Q: A phenylalanine sits among the hydrophobic residues of one target strand, with acidic side chains close by. The target is a PH domain-containing protein from the Bacteroidota/Chlorobiota group, possibly just one domain of it, and the binder is a nanobody.

Target sequence: MADESEQEYQAWQEDIQYLVDVLKESFESTDASYYQDDLNNILYVELEGLDDYSDEEITEIAKPILEELDLDFEDIFLLPKNV

Starting nanobody: EVQLVESGGGLVQPGRSLTLSCAASGFTVSDYLMGWYRQAPGKQRELVALIYGDSIVYADSVKGRFTISRDNAKNSIYLQMNSLRPEDTALYYCAKFYSLSSSRGLVDSYYWGQGTQVTVSS

Folding the sequences together gives this model.
Amino acid sequence: MADESEQEYQAWQEDIQYLVDVLKESFESTDASYYQDDLNNILYVELEGLDDYSDEEITEIAKPILEELDLDFEDIFLLPKNV
Amino acid sequence: EVQLVESGGGLVQPGRSLTLSCAASGFTVSDYLMGWYRQAPGKQRELVALIYGDSIVYADSVKGRFTISRDNAKNSIYLQMNSLRPEDTALYYCAKFYSLSSSRGLVDSYYWGQGTQVTVSS
């Protein structure tokens, strides 16, 4: 029988990928990637095209997504890719 | 008011080293995600390195050659660049970022310094 931590890891990775995909779509980004720092519980998301948005627009688009998905990260950072 | 002032750039031969400095004012560097980006002539600005607390990220192209660090007493971050190559030639920018996590809320907009030029040429 597969142990519970392996199942939780797979679900966690799927949740992260879903978040990144939703962010990419919502920002109309042409390319997205992410880096996890599991030790510090931080997610870094790079989004091509993010630099075309103001800080206010970034918040308006991203905040409802982060609140709905409610992933258990200490911090999530959105970074411009290929500025 | 937030200010980021980069320094330490110059003209160096391939294989040599430089240390870039970024002096920050108007905020405490240890509270924010900080980083170095670079823009080569005719290219878009690209990530070089990030630092937040104990978390450090490097672009693949600089791993093993560049080291980012922070000095909280001087409210500064640094980029030690070793084994420099001609393709490292660029205008290097210090940057401050914000977090979108609900536990931290939205912080200020990200800011760029004016940049410091690094030219690697024989």

How do the two meet?

A: All structures and effects here come from computation, not from experiment. Numbering runs sequentially along each chain, without an antibody scheme. That phenylalanine is the target's F77, and binder residues L33, Y52 and S99 rest against it. The binder's L33, L50 and V57 cover target Y44, while CDR3 also reaches a target helix at D55 and T59.

Q: The starting design is the incumbent, the best so far. What does S99Y+L106F in CDR3 do to it?

A: The pair is predicted to be harmless, but brings no gain and is not kept. Tyrosine lies against target F77 as serine does, and F106 only grazes target T59, where leucine packs. The larger rings find no additional partners.

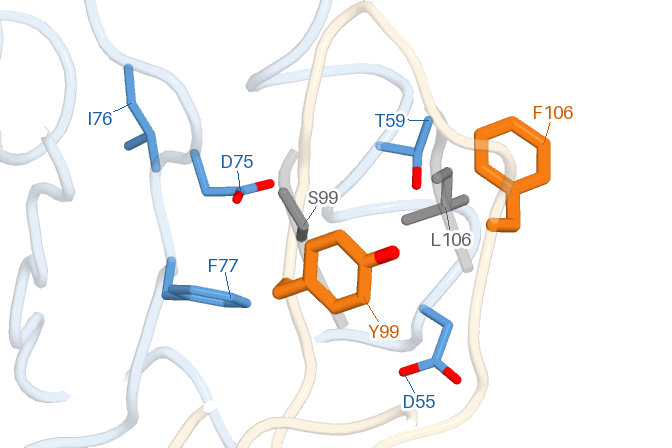
S99Y+L106F near target D55, T59 and F77, with old side chains gray, new ones orange and target residues blue. Dashes in these pictures mark polar contacts in a single prediction; some don't hold up in repeat predictions, and the text doesn't count them.

Q: What about S55L+V57F in CDR2?

A: The predicted effect is negative, so the incumbent stays. Binder S55 hydrogen-bonds to target D37 and Y44, and V57 leans on that same tyrosine. The variant cannot be placed reliably. Losing the hydroxyl or crowding the tyrosine could be responsible.

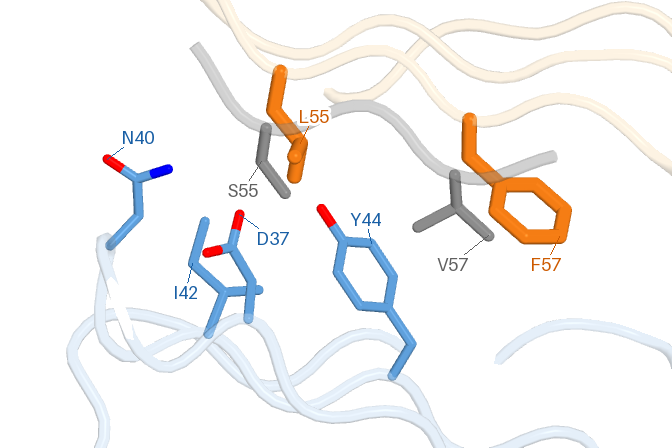
S55L+V57F with target D37, N40, I42 and Y44.

Q: And R104G, which removes a CDR3 side chain?

A: The predicted effect is neutral, and arginine stays. It only brushes target E74 and D75 at this stage, so there is probably little to lose. Glycine has no lasting contact, while binder Y110 gains one with target L50.

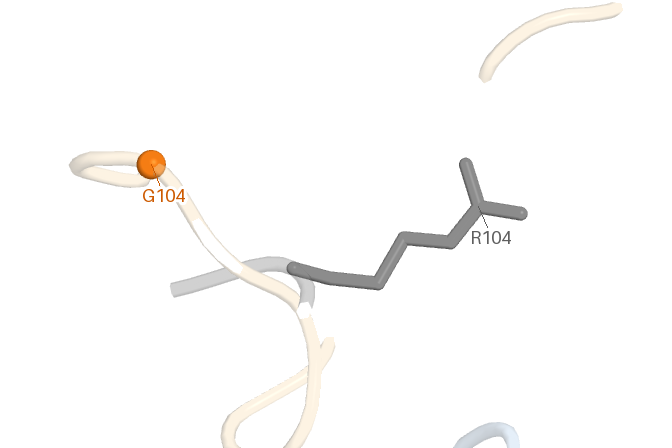
R104G, with the old binder overlaid on the new pose and no target residue near enough to draw.

Q: How does Y98T+V107S fare in the same loop?

A: It is predicted to be helpful and becomes the incumbent. Neither old residue holds a steady contact, and the new ones merely skim the target, T98 at F77 and S107 at D55. The gains lie nearby: binder F97 meets target P80, S99 packs against target D75, and L100 gains a backbone hydrogen bond with target K63. Smaller, polar side chains may let the loop settle, though neither change can be credited alone.

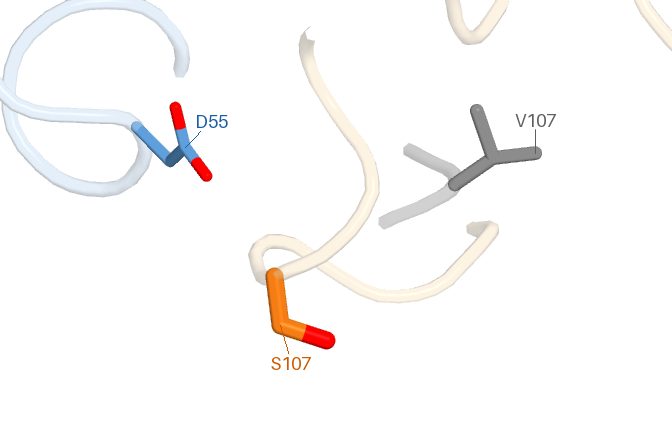
V107S beside target D55, with the old binder overlaid on the new pose.

Q: What comes of L33F+L100F, in CDR1 and CDR3?

A: The predicted effect is strongly negative, and both leucines stay. Binder L33 fits against target Y44 and F77, while L100 pairs its backbone with target I76 and touches target L78. With the phenylalanines, no dependable pose emerges. One or both spaces may be too tight for a ring.

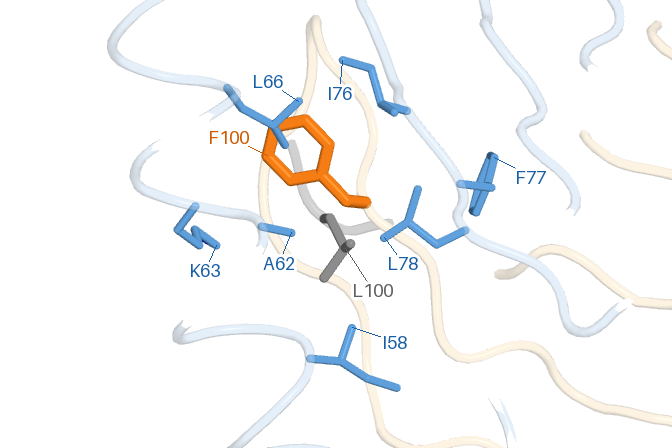
L100F amid target K63, I76 and L78, with the variant overlaid on the earlier pose.

Q: The target is acidic. What happens with T98R+S99R?

A: This pair is predicted to be harmful and is dropped. R98 gains a salt bridge to target D55 and packing against I58. However, R99 keeps only target F77, losing serine's hydrogen bond to D75, and binder L100 loses its bond to target K63. Those losses may outweigh the added charge pairing.

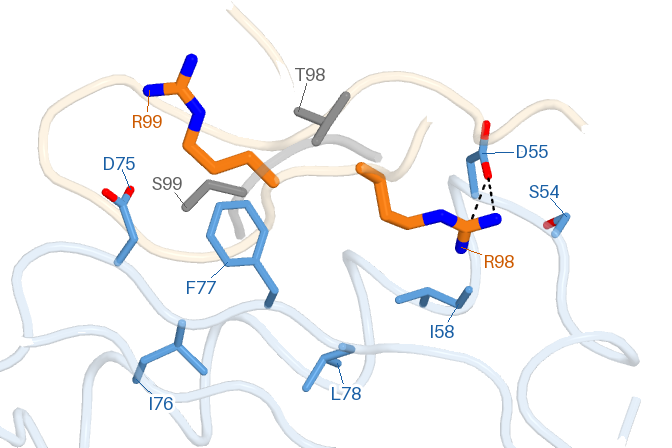
T98R+S99R with target D55, I58, D75 and F77.

Q: What does the CDR3 trial S101T+L106I show?

A: The predicted effect is neutral, leaving the incumbent in place. T101 retains the hydrogen bond to the target's E74 backbone but trades contacts with D75 for contacts with I76. On the target helix, I106 touches D55 and T59 instead of E56 and T59. It looks like an even exchange.

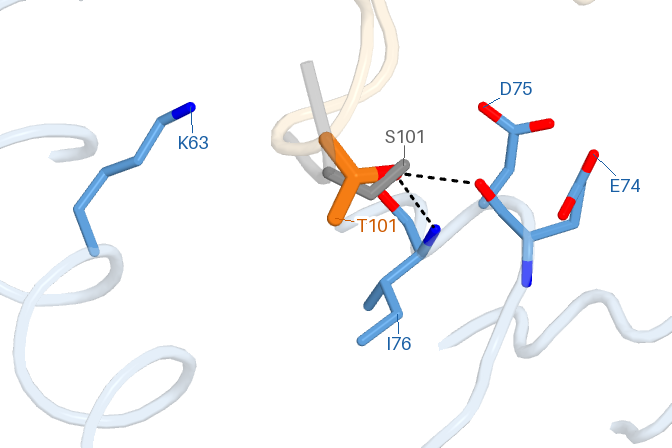
S101T with target K63, E74, D75 and I76.

Q: And S101T+D108A?

A: Here the predicted effect is positive, and both changes carry forward. T101 bonds to the target's E74 backbone and packs against D75 and I76, giving up the hydrogen bond to D75. Whereas binder D108 hardly reaches target D55, A108 nestles against D55 and I58 and makes a backbone hydrogen bond with T59. Binder Q44 loses target V83, and L100 its bond to target K63. Removing a negative charge beside an acidic helix is a plausible explanation, though D108A is never tested alone.

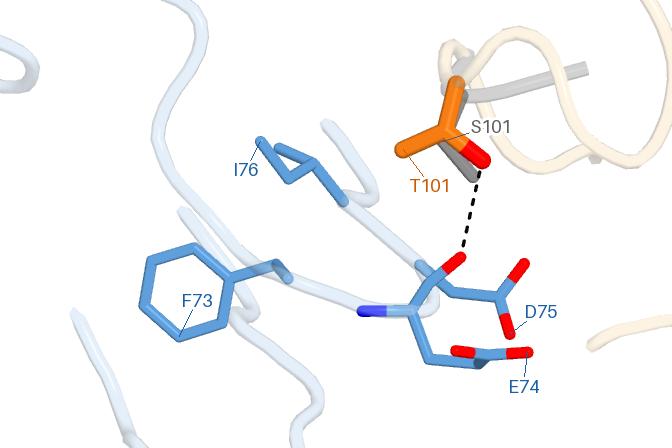
S101T with target F73, E74, D75 and I76.

Q: What does L100T do by itself?

A: It is predicted to be harmless, but is not adopted. Threonine loses leucine's backbone pairing with target I76 and its packing against L78, and binder T101 comes away from target D75. A new backbone hydrogen bond between binder S109 and target D55 may compensate.

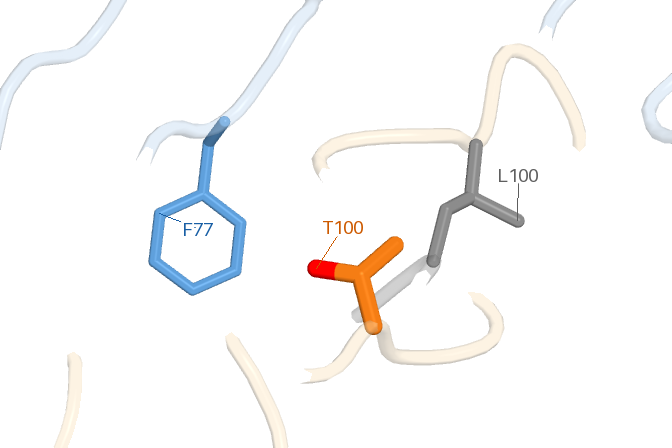
L100T near target F77, with the old binder overlaid on the new pose.

Q: How about F97R+T101L, also in CDR3?

A: The predicted effect is negative, so neither is kept. R97 bonds to the target's L78 backbone but gives up the ring's hydrophobic contact with L79 and P80. L101 has no hydroxyl for the target's E74 backbone and finds no stable partner. Binder L33 also loses target Y44, and S99 loses target F77. Either change could be to blame.

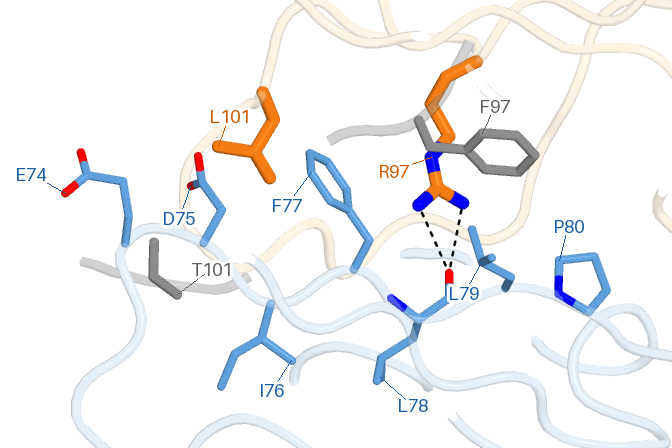
F97R+T101L along target residues E74 to P80.

Q: What follows from L106H?

A: This change is predicted to be harmful, and leucine stays. In the incumbent, L106 now lies against K63 and E67 of the target helix. Histidine just grazes target T59, and binder T101 loses its packing with target D75. A more polar ring seems to fit this surface less well.

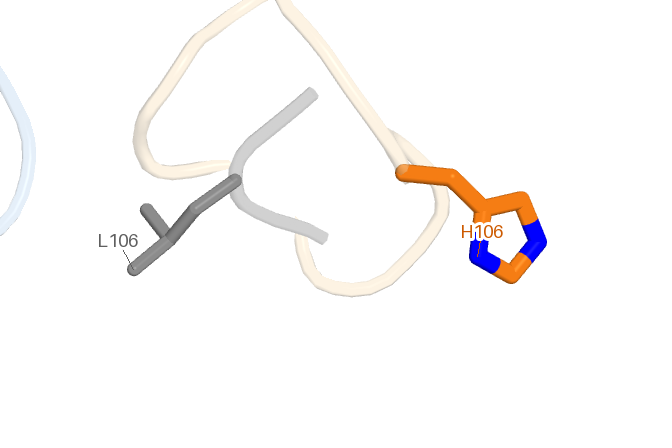
L106H, with the old binder overlaid on the new pose and no target residue near enough to draw.

Q: And Y110F, toward the end of CDR3?

A: The predicted effect is positive, making this the incumbent. Phenylalanine preserves the backbone hydrogen bond with target D55 and the packing against I58. Tyrosine's bond to the target's L78 backbone disappears, while binder S99 gains one to the backbone of target I76. Removing the hydroxyl may free the loop to sit better along the strand.

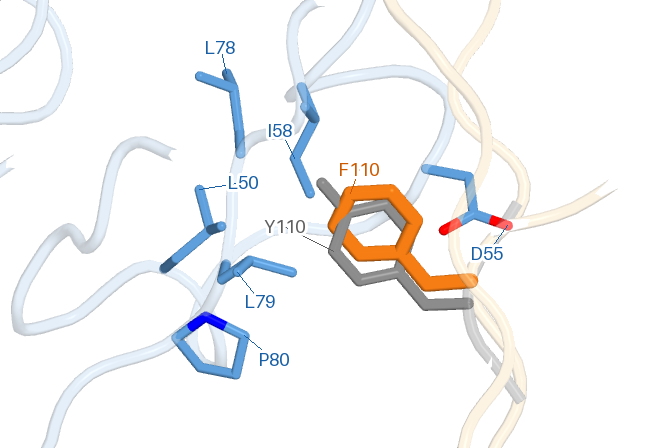
Y110F with target D55, I58 and L78.

Q: What does S99L do?

A: It is predicted to be very harmful and is set aside. Serine hydrogen-bonds to target D75 and the I76 backbone, whereas leucine retains only packing against F77. The pose shifts: binder Y52 loses target D75, and framework Y37 loses target P80. Binder R45, L47 and S55 pick up target V83, Y35 and N40 respectively, apparently without making up the loss. This suggests that a small hydroxyl side chain helps anchor this pose.

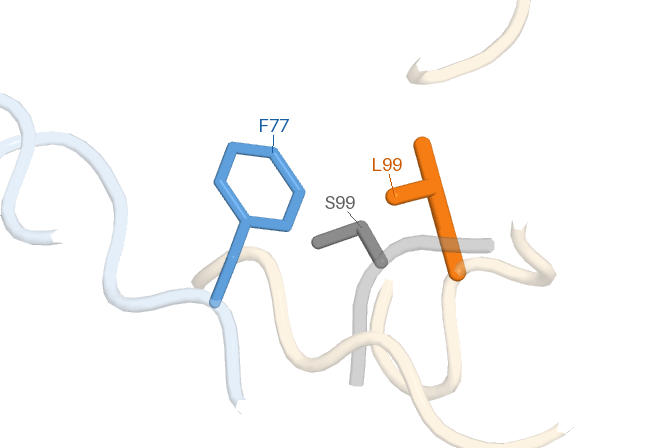
S99L beside target F77, with the old binder overlaid on the new pose.

Q: What about S99I+T101S?

A: The predicted effect is negative, and the incumbent stands. Both positions lose their hold on the target stretch from E74 to F77, and the binder moves, with the same gains and losses elsewhere as for S99L. Isoleucine cannot supply serine's hydrogen bonds, although T101S may contribute too.

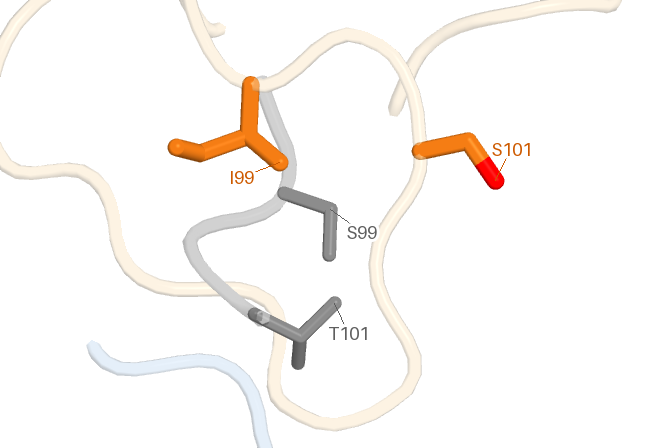
S99I+T101S, with the old binder overlaid on the new pose and no target residue near enough to draw.

Q: How does L100T fare on the present incumbent?

A: This time it is predicted to be harmful, so leucine remains. Threonine touches target F77 in place of I76 and L78, and the pose shifts, again separating binder Y37 and Y52 from target P80 and D75. Only Y110F distinguishes this background from the one that tolerates L100T, so the newer loop arrangement may depend more on leucine.

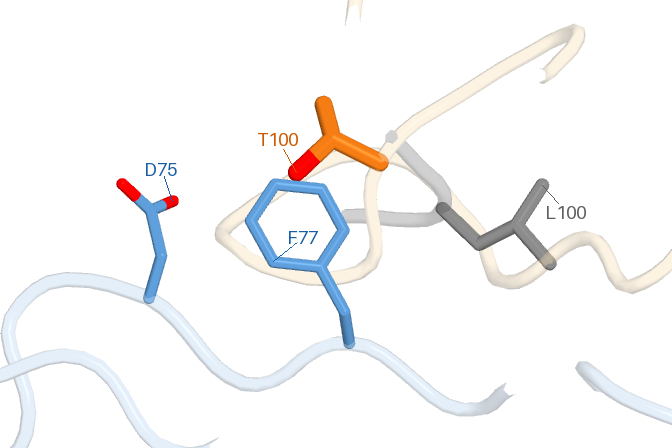
L100T near target D75 and F77, with the old binder overlaid on the new pose.

Q: What is the outcome of S99E+R104Y?

A: The predicted effect is negative, and the pair is discarded. E99 loses serine's contacts, perhaps repelled by target D75. Binder R104 by now forms salt bridges with target E74 and D75, which tyrosine exchanges for packing against L66 and I76. The pose moves, and despite new contacts elsewhere, binder L100 loses target I76 and L78.

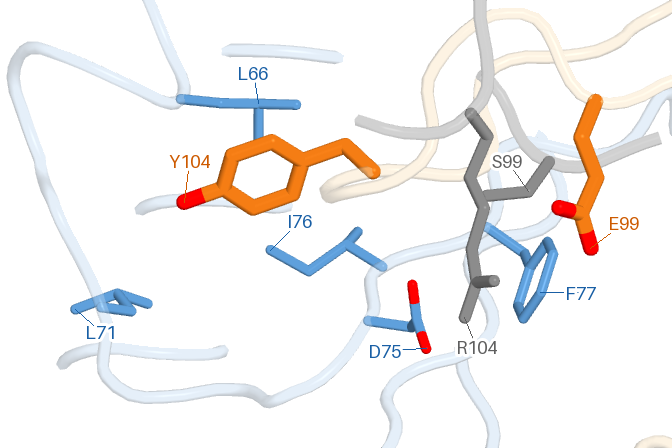
S99E+R104Y near target L66, D75 and I76, with the old binder overlaid on the new pose.

Q: And S99T+T101V?

A: These changes are predicted to be very harmful and are not kept. T99 preserves both hydrogen bonds and the contact with target F77. V101 still touches target I76 but cannot bond to the E74 backbone, and neither residue packs against target D75 any longer. The missing hydroxyl at 101 may matter, but the contacts do not fully explain so large a drop.

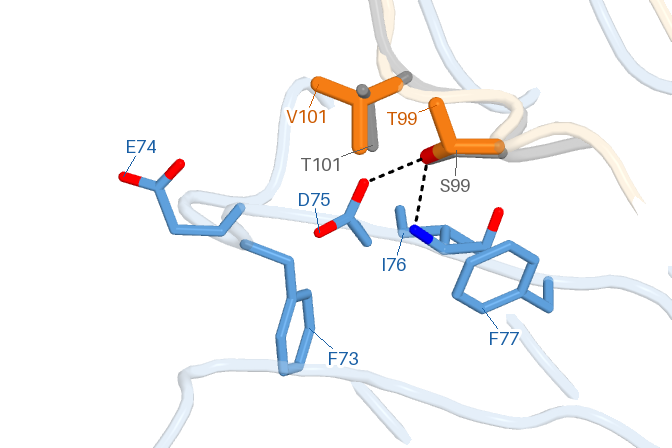
S99T+T101V along target residues F73 to F77.

Q: Which design is best overall?

A: The incumbent carrying Y98T+S101T+V107S+D108A+Y110F. Its predicted effect relative to the start is strongly positive, and its interface is modelled with confidence.

Final sequence: EVQLVESGGGLVQPGRSLTLSCAASGFTVSDYLMGWYRQAPGKQRELVALIYGDSIVYADSVKGRFTISRDNAKNSIYLQMNSLRPEDTALYYCAKFTSLTSSRGLSASFYWGQGTQVTVSS

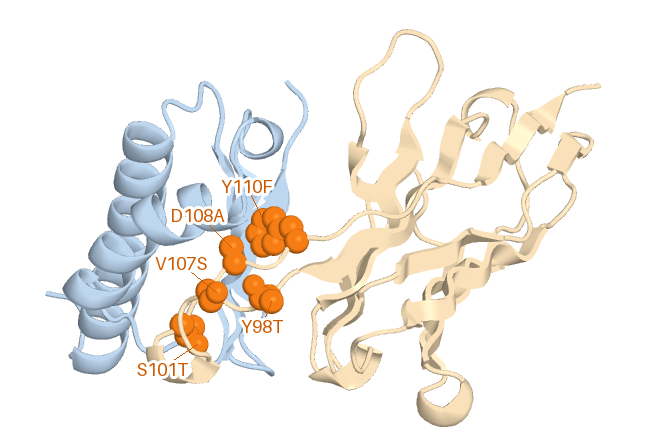
The final complex, with the target pale blue, the binder pale orange and side chains that differ from the start as orange spheres.

Q: What does this target want from a binder?

A: The predictions favor a CDR3 that follows the target from E74 to P80, with serine at 99 and threonine at 101 for hydrogen bonds, L100 pairing backbones, F97 covering target L79 and P80, and R104 meeting the acidic pair. Against the target helix, they favor hydrophobic residues: leucine at 106, a small uncharged alanine at 108 and phenylalanine at 110. Small polar residues at binder 98 and 107 are favored as a pair. Outside CDR3, binder L33, L50, Y52 and V57 cover the patch around target Y44 and F77, with S55 bonding to target D37 and Y44.

The predictions disfavor replacing binder S99 or L100 in the final loop, and histidine at 106. They also disfavor the paired changes that add bulk around target Y44 or remove the hydroxyl at binder 101. A change predicted to be harmless in one design needs checking again once the loop around it has changed.